# Fitting a minibinder to a Peptoniphilus pRiA4b Orf3-like protein

An isoleucine sits on a strand at the heart of this binding site, with greasy neighbors beside it and an acidic loop nearby. It belongs to our target, a plasmid pRiA4b Orf3-like domain-containing protein from Peptoniphilus. Facing it is a helical minibinder of 64 residues.

Target sequence: MKVFKYNLKLRSNDLNIVRDFVARGDFSFHNLSKIIMTCLNWTGEKQITYFIESSKIEITDSRIEIPKTMGINFKSDRDSICENYLDRGSKFVMIYGDETPFVFDIQVVDVIYDYEKEAELLNSIGKEPIESCEGEREYMEIVNILNNPDDSKYDETIEWIGKDYLNNILSIESINENFENLDLILDEENEVEDMSDDSEYSFDIFSDLM

Starting binder sequence: MKLSESDIFFLKRQAIHRLFKRNGYTPDDLEEQAEELEEKMREALKLYADGEVDYEEALDLVAS

This is the structural model for those sequences.
Amino acid sequence: MKVFKYNLKLRSNDLNIVRDFVARGDFSFHNLSKIIMTCLNWTGEKQITYFIESSKIEITDSRIEIPKTMGINFKSDRDSICENYLDRGSKFVMIYGDETPFVFDIQVVDVIYDYEKEAELLNSIGKEPIESCEGEREYMEIVNILNNPDDSKYDETIEWIGKDYLNNILSIESINENFENLDLILDEENEVEDMSDDSEYSFDIFSDLM
Amino acid sequence: MKLSESDIFFLKRQAIHRLFKRNGYTPDDLEEQAEELEEKMREALKLYADGEVDYEEALDLVAS
């Protein structure tokens, strides 16, 4: 089957967090988000937006059609198939969150036509950031506290994070075991944040107000 | 200074987000005011790139 090989990097001056993975070229961006969340060991609770700078396209989980605005074309991630927008060498951005998001730079580094798996993590550098943080800046504040046990906020920070996060280092093999159950990963019935009727008329970036 | 495409994208994204969240815009409002919003954004980007306004002030010029 045709897969794209992606290089995903957290945008950070201080952290080196990288995931190299493959995913079917005919996945929607909505399904690509599920693959990326699995590679990061994240639940995907926050808004996910893609921006393709070369094409001025923003892709998000929107239930309404957004007109072209300020030169930006808006697309639904559920209706947008990756191979229709991406090719070898394509660069794009994934934005996780709202006002202070995590930002990831993504590149399609290869296209492979006879791959045997629908998705696979190939390389992992650095522990995933804390998903609930308001972006890399807040995460770095926590990292700095954790690196200084004499900090007055140290014990409080450990309790807030929980020992399981600090000690939980998932191997590539463990993450790839999750991809053996890809149908469960892609199951839309597990998307609790998308079940609200209140989001029908909003840009999905705004759904966090609920 | 010269803004990267990434800097321009984030300013535009945040302005549109603010129009929806704070100013109560709908998609129809975006379409109806498209030319006015593009003029406001062009001016905000120029002032921001020139260092005459900061990021938040640039957003306020488009989505106050």

Nothing here is measured; every structure and outcome is a prediction.

In the starting model, the binder's first helix lays F9, F10 and R13 against that isoleucine, target I95, and pairs K21 and R22 with the target's D98 and E99. Its second helix leans on the target loop that carries P67 and M70. Each trial makes one or more replacements in the best design so far, the incumbent, and is judged against it.

## Trial 1: F20L

Introducing F20L into the binder decreases its predicted affinity for the target. Binder F20, on helix 1, rests against target F206. Leucine is also hydrophobic but lacks the broad ring, which may matter here. The variant has no reliable pose in which to check that idea, and the starting design stays.

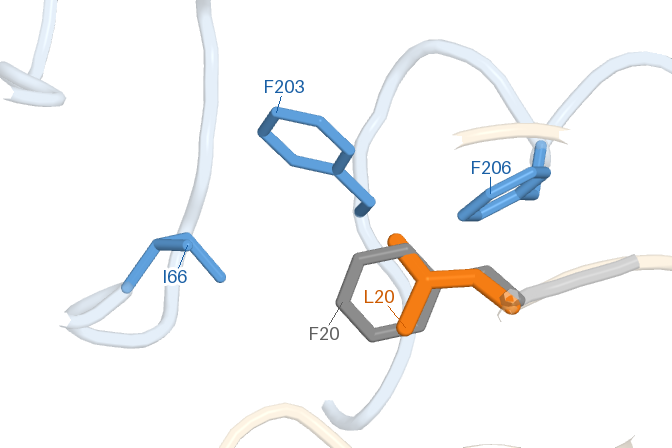
F20L overlaid on the earlier pose near target I66, F203 and F206, with the old side chain gray, the new one orange and target residues blue. The close-ups each come from a single predicted structure, whose polar contacts are dashed; only those that persist from model to model count as bonds in the text.

## Trial 2: L37M/E38R

Taken alone, the L37M/E38R variant is predicted to bind far less tightly than the incumbent. Both original helix 2 residues lean on target M70. The pair changes a hydrophobic shape and reverses a charge, and the binder can no longer be placed with confidence. Either replacement could be responsible, and neither is kept.

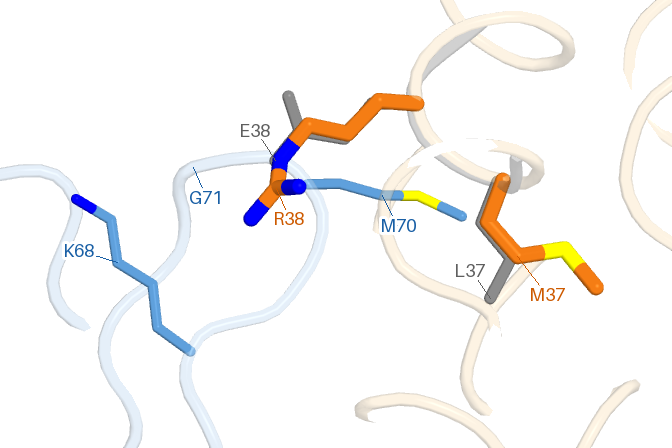
L37M/E38R overlaid on the earlier pose, beside target K68, M70 and G71.

## Trial 3: R13M/L37V

Computed affinity after R13M/L37V stands below that of the incumbent. Binder R13 lies on target I95 and hydrogen-bonds to the backbone of G97 and D98, which a methionine side chain cannot do in the same way. Valine at binder position 37 has less reach toward target M70. Both are plausible costs, though the new pose is too uncertain to tell.

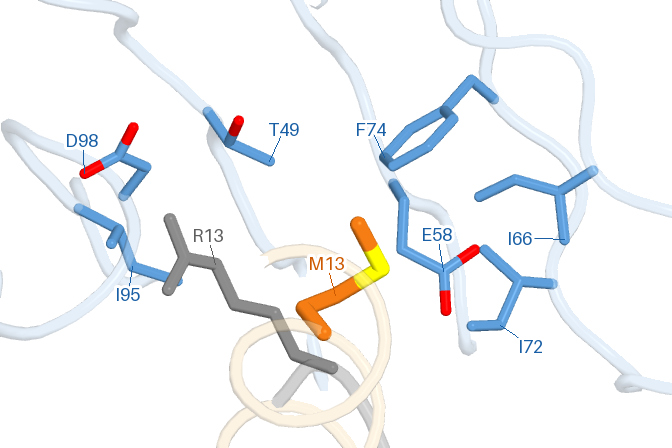
R13M among target residues including T49, F74, I95 and D98.

## Trial 4: R22K/L37R

It seems from the prediction that the R22K/L37R variant binds much less strongly than the incumbent. Binder R22 forms a salt bridge with target E99, while binder L37 touches target M70. Lysine preserves the first site's charge, whereas arginine brings charge into a greasy contact. The latter looks more disruptive, but no dependable pose emerges and the two effects cannot be separated.

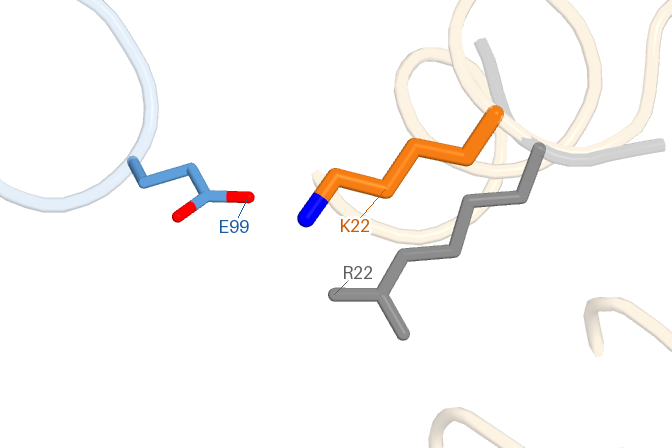
R22K overlaid on the earlier pose, next to target E99.

## Trial 5: R18I

Relative to the incumbent, R18I makes the design a far poorer predicted binder. Binder R18, on helix 1, has no consistent contact with the target, and the variant settles into no convincing pose. The contacts do not explain this loss.

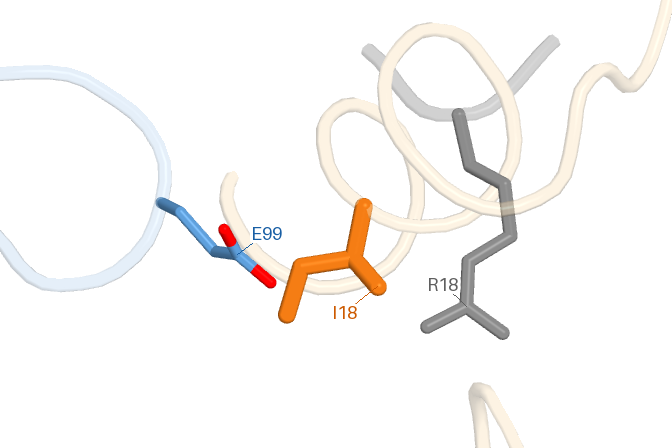
R18I shown with target E99.

## Trial 6: E5Y/F9I

Introducing E5Y/F9I sharply decreases the modelled affinity. Early in helix 1, binder E5 forms a salt bridge with target K56 while lying close to the like-charged E53, and binder F9 covers target F51 and I95. The variant's placement is unresolved. Losing the charge pair, the phenylalanine ring or both may be to blame, and the starting design remains the incumbent.

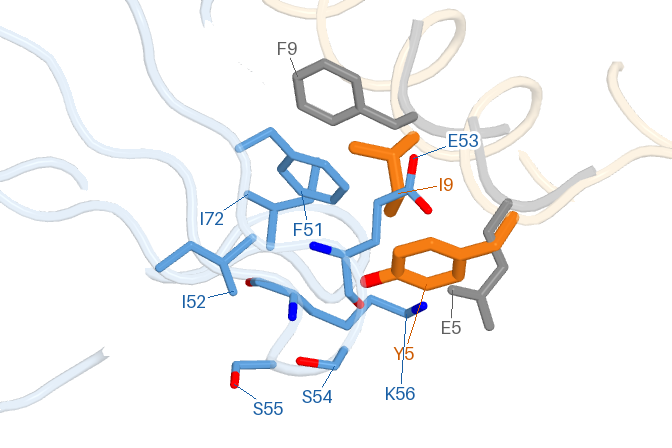
E5Y/F9I overlaid on the earlier pose, near target F51, E53, K56 and I72.

## Trial 7: F10V/E38D

Going by the prediction, the F10V/E38D variant may well bind more tightly than the incumbent. Binder V10 touches target I95 and V103 as phenylalanine did, while the shorter D38 lets go of target M70.

The pose shifts too. Binder S6 gains a hydrogen bond to target E53, and binder E5 escapes that residue's like charge, although its salt bridge to K56 is lost, as is the hydrogen bond from binder K12 to the target M70 backbone. A smaller residue at position 10 may let the helix settle differently, but credit belongs to the pair. Both replacements carry forward.

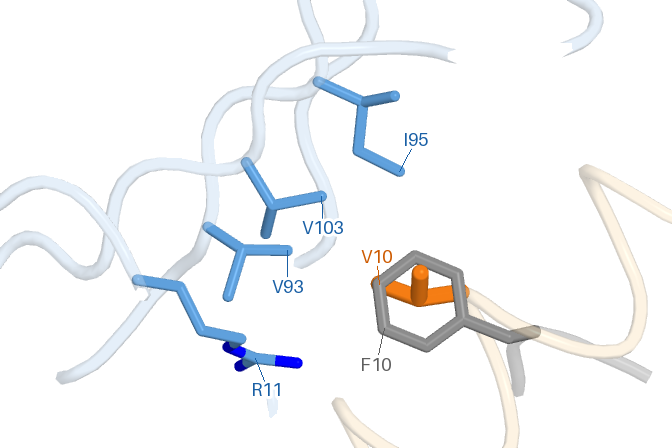
F10V facing target R11, V93, I95 and V103.

## Trial 8: D7H

Predicted affinity after D7H stands above that of the incumbent. On helix 1, binder D7 forms a salt bridge with target R11, and histidine packs against that arginine instead. Elsewhere, the backbone of binder E5 gains a hydrogen bond to target E53, and binder Q14 meets target E99. Exposed salt bridges compete with water, so this one may be cheap to trade for a closer overall fit. H7 is kept.

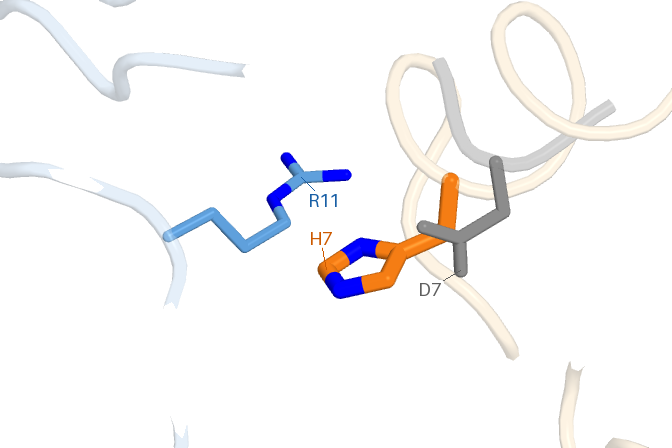
D7H beside target R11.

## Trial 9: R13Y/D38E

Relative to the incumbent, R13Y/D38E yields a better predicted binder. Binder R13 touches target I95 and hydrogen-bonds to T49 and the backbone of G97 and D98. Tyrosine hydrogen-bonds to target Q47 and T49 and fits its ring among T49, F74, I95 and D98, which seems to suit this partly greasy, partly polar spot. Meanwhile, binder E38 regains target M70. Either change could supply the gain, and both enter the incumbent.

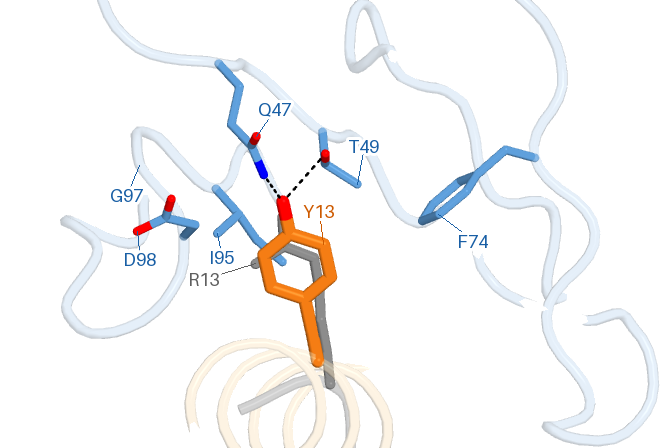
R13Y surrounded by target Q47, T49, F74, I95, G97 and D98.

## Trial 10: S6A/Q14E

Introducing S6A/Q14E into helix 1 greatly decreases the expected affinity. Binder S6 hydrogen-bonds to target R11 and E53, while alanine merely touches E53. Binder Q14 hydrogen-bonds to the backbone of target E99; glutamate keeps a contact with P101 but loses that bond and brings negative charge to an acidic loop. The salt bridge from binder E5 to target K56 also disappears. These polar losses probably add up, and the pair is dropped.

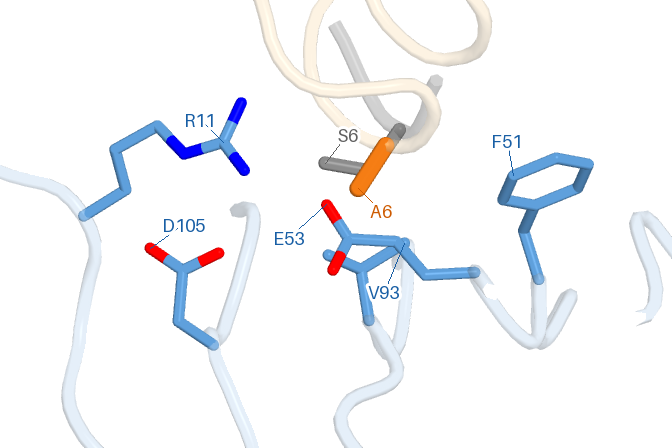
S6A near target R11, F51, E53, V93 and D105.

## Trial 11: R18Y

Taken alone, the R18Y variant is computed to bind less tightly than the incumbent. By now binder R18 rests on target E99. Tyrosine does the same, and binder K21 gains contact there too, so packing does not account for the decline. Since isoleucine also fares badly, positive charge near the acidic loop may be what counts. R18 stays.

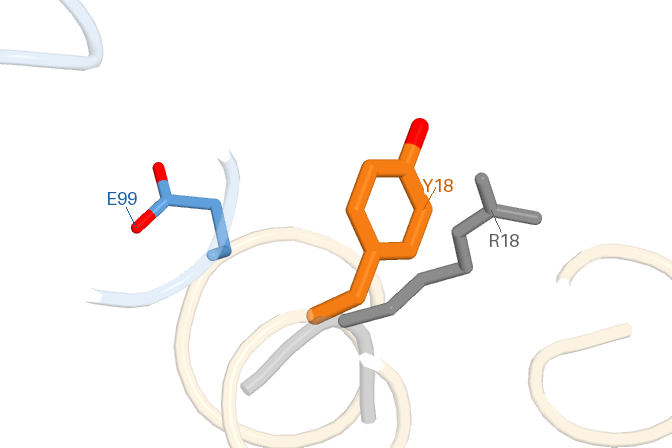
R18Y next to target E99.

## Trial 12: E5M/R22K

Modelled affinity after E5M/R22K stands below that of the incumbent. Binder M5 still touches target F51 and K56 but cannot form glutamate's salt bridge with K56. Binder K22 retains both the packing and the salt bridge that arginine has with target E99. That points toward the lost charge at position 5, without isolating it.

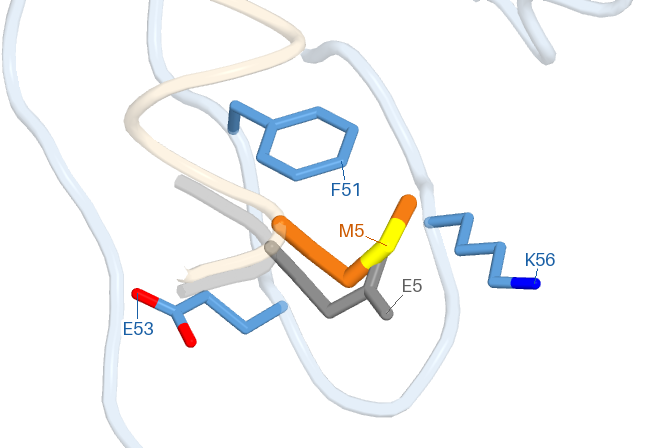
E5M alongside target F51, E53 and K56.

## Trial 13: H7E/E38K

It seems from the model that the H7E/E38K variant binds about as strongly as the incumbent. Binder E7 only grazes target R11, where histidine sat against it. Binder K38 leaves target M70 for I205, L209 and a salt bridge with D208. The pose moves, bringing binder K12 and I16 onto target F206. Gains and losses may cancel, and the incumbent is retained.

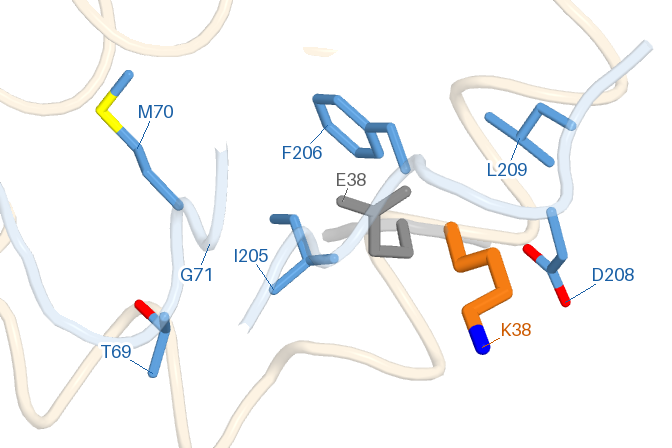
E38K with target residues including M70, I205, D208 and L209.

## Trial 14: H17N/A34V

Relative to the incumbent, H17N/A34V makes for a poorer binder in the prediction. Binder H17, on helix 1, touches target I64, D98 and E99, and the smaller asparagine loses I64. On helix 2, position 34 moves from target T69 to M70, and binder E31 parts from target P67. Less reach at one site or more bulk at the other could explain the result.

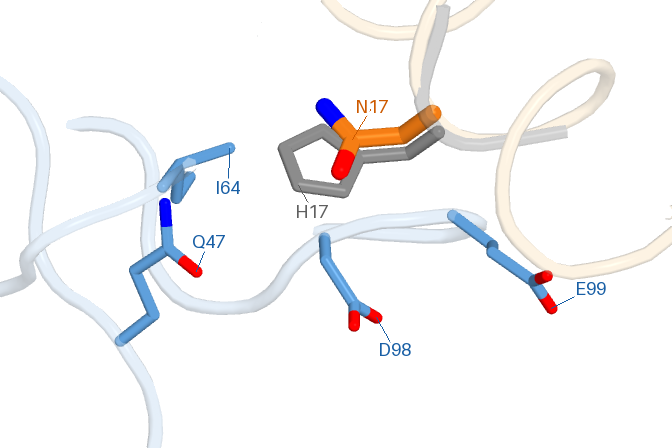
H17N near target Q47, I64, D98 and E99.

## Trial 15: Y13L

Introducing Y13L leaves the predicted affinity essentially unchanged. Binder L13 keeps only the packing on target T49, giving up tyrosine's hydrogen bonds and wider contacts. New hydrogen bonds from the backbone of binder E5 and S6 to target E53 may compensate. Y13 stays, but its ring and hydroxyl appear dispensable, so a well-connected residue need not be an irreplaceable one.

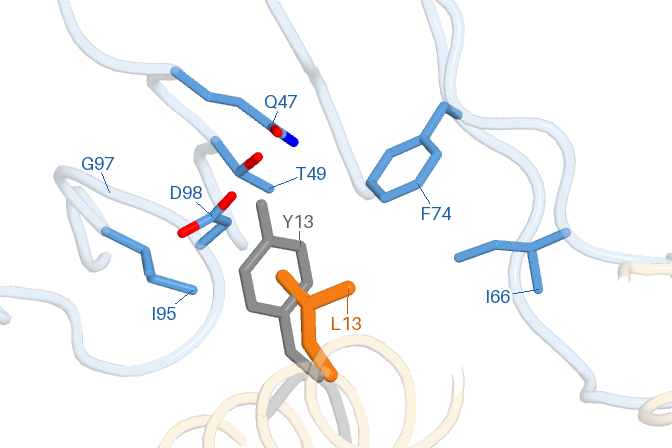
Y13L among target residues including Q47, T49, F74 and I95.

## Trial 16: V10F/E38H

As modelled, the V10F/E38H variant may well bind less tightly than the incumbent. Binder F10 adds target R11 and V93 to valine's contacts, and binder H38 keeps target M70 while hydrogen-bonding to the T69 backbone. However, binder S6 loses its hydrogen bond to target R11 and its packing on E53 and V93. The large ring may crowd out the serine one helical turn away. That agrees with trial 7, though position 38 changes both times.

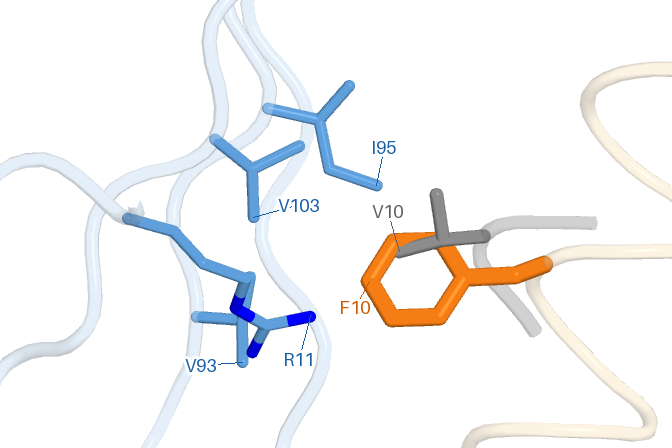
V10F facing target R11, V93, I95 and V103.

## Trial 17: L11F/E56S

Expected affinity after L11F/E56S stands above that of the incumbent. Neither leucine nor phenylalanine at binder position 11 holds a lasting target contact, and on helix 3, serine gives up the salt bridge from E56 to target R137. Binder R22 and E31 also lose packing on target E99 and P67, respectively. The contacts offer no explanation, though an effect within the binder's own fold is possible. Both replacements carry forward.

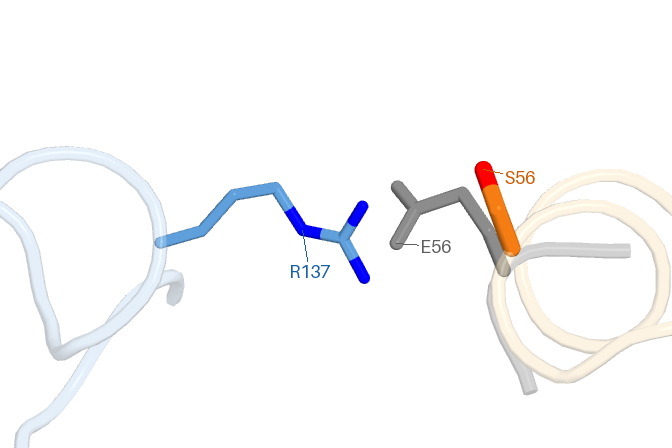
E56S shown with target R137.

## Trial 18: E5W

It seems that the E5W variant binds less strongly than the incumbent in the prediction. Binder E5 packs and forms a salt bridge with target K56. Tryptophan spreads across target F51, E53 and K56 and gains a backbone hydrogen bond to E53, but the charge pair is gone and the pose shifts. The added surface apparently fails to make up for those changes, so E5 stays.

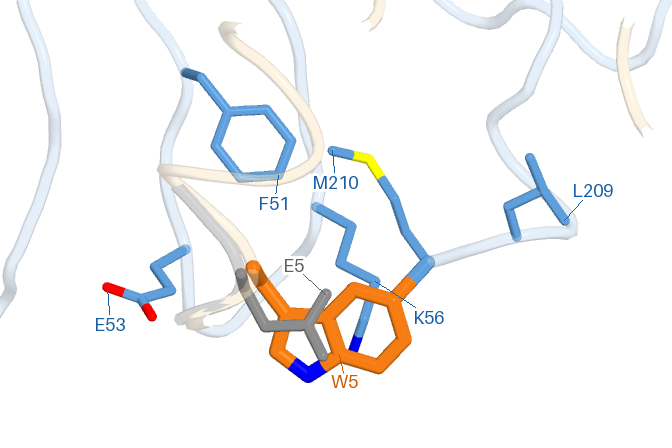
E5W with the old binder overlaid on the new pose, near target F51, E53, K56, L209 and M210.

## What this target wants from a binder

The best design overall comes from trial 17 and is predicted to bind far better than the start. It carries D7H/F10V/L11F/R13Y/E56S, with position 38 back at its original glutamate, and its interface is modelled with confidence.

Final binder sequence: MKLSESHIFVFKYQAIHRLFKRNGYTPDDLEEQAEELEEKMREALKLYADGEVDYSEALDLVAS

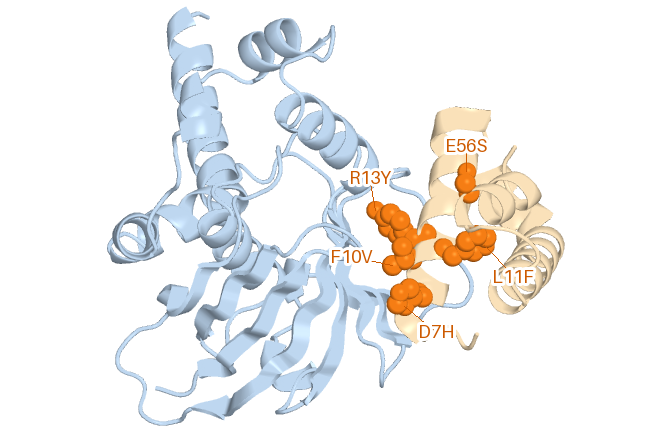
The whole final complex, with the target pale blue, the binder pale orange and side chains that differ from the start as orange spheres.

Helix 1 carries nearly all of the interface. Over the target's strands around I95, the predictions favor a hydrophobic center of aromatic F9, compact V10 and either tyrosine or leucine at binder position 13. Binder I16, H17 and F20, joined by L30 from helix 2, cover target P67, and at position 20 phenylalanine is preferred to leucine.

Around that center, the predictions favor matched polar groups. Binder E5 supplies an acid for target K56, S6 a hydroxyl for target R11 and E53, and Q14 an amide for the target E99 backbone. Histidine does better than aspartate at binder position 7. The target's acidic D98 and E99 appear to suit the positive charges of binder R18, K21 and R22.

The predictions argue against trading the charges at binder positions 5 and 18 for hydrophobic side chains, or removing the hydrogen bonds of S6 and Q14 together. Bulk at position 10 and changes to L37 also look unfavorable, though that evidence comes only from paired replacements. Above all, a larger side chain that touches more of this target does not reliably raise predicted affinity.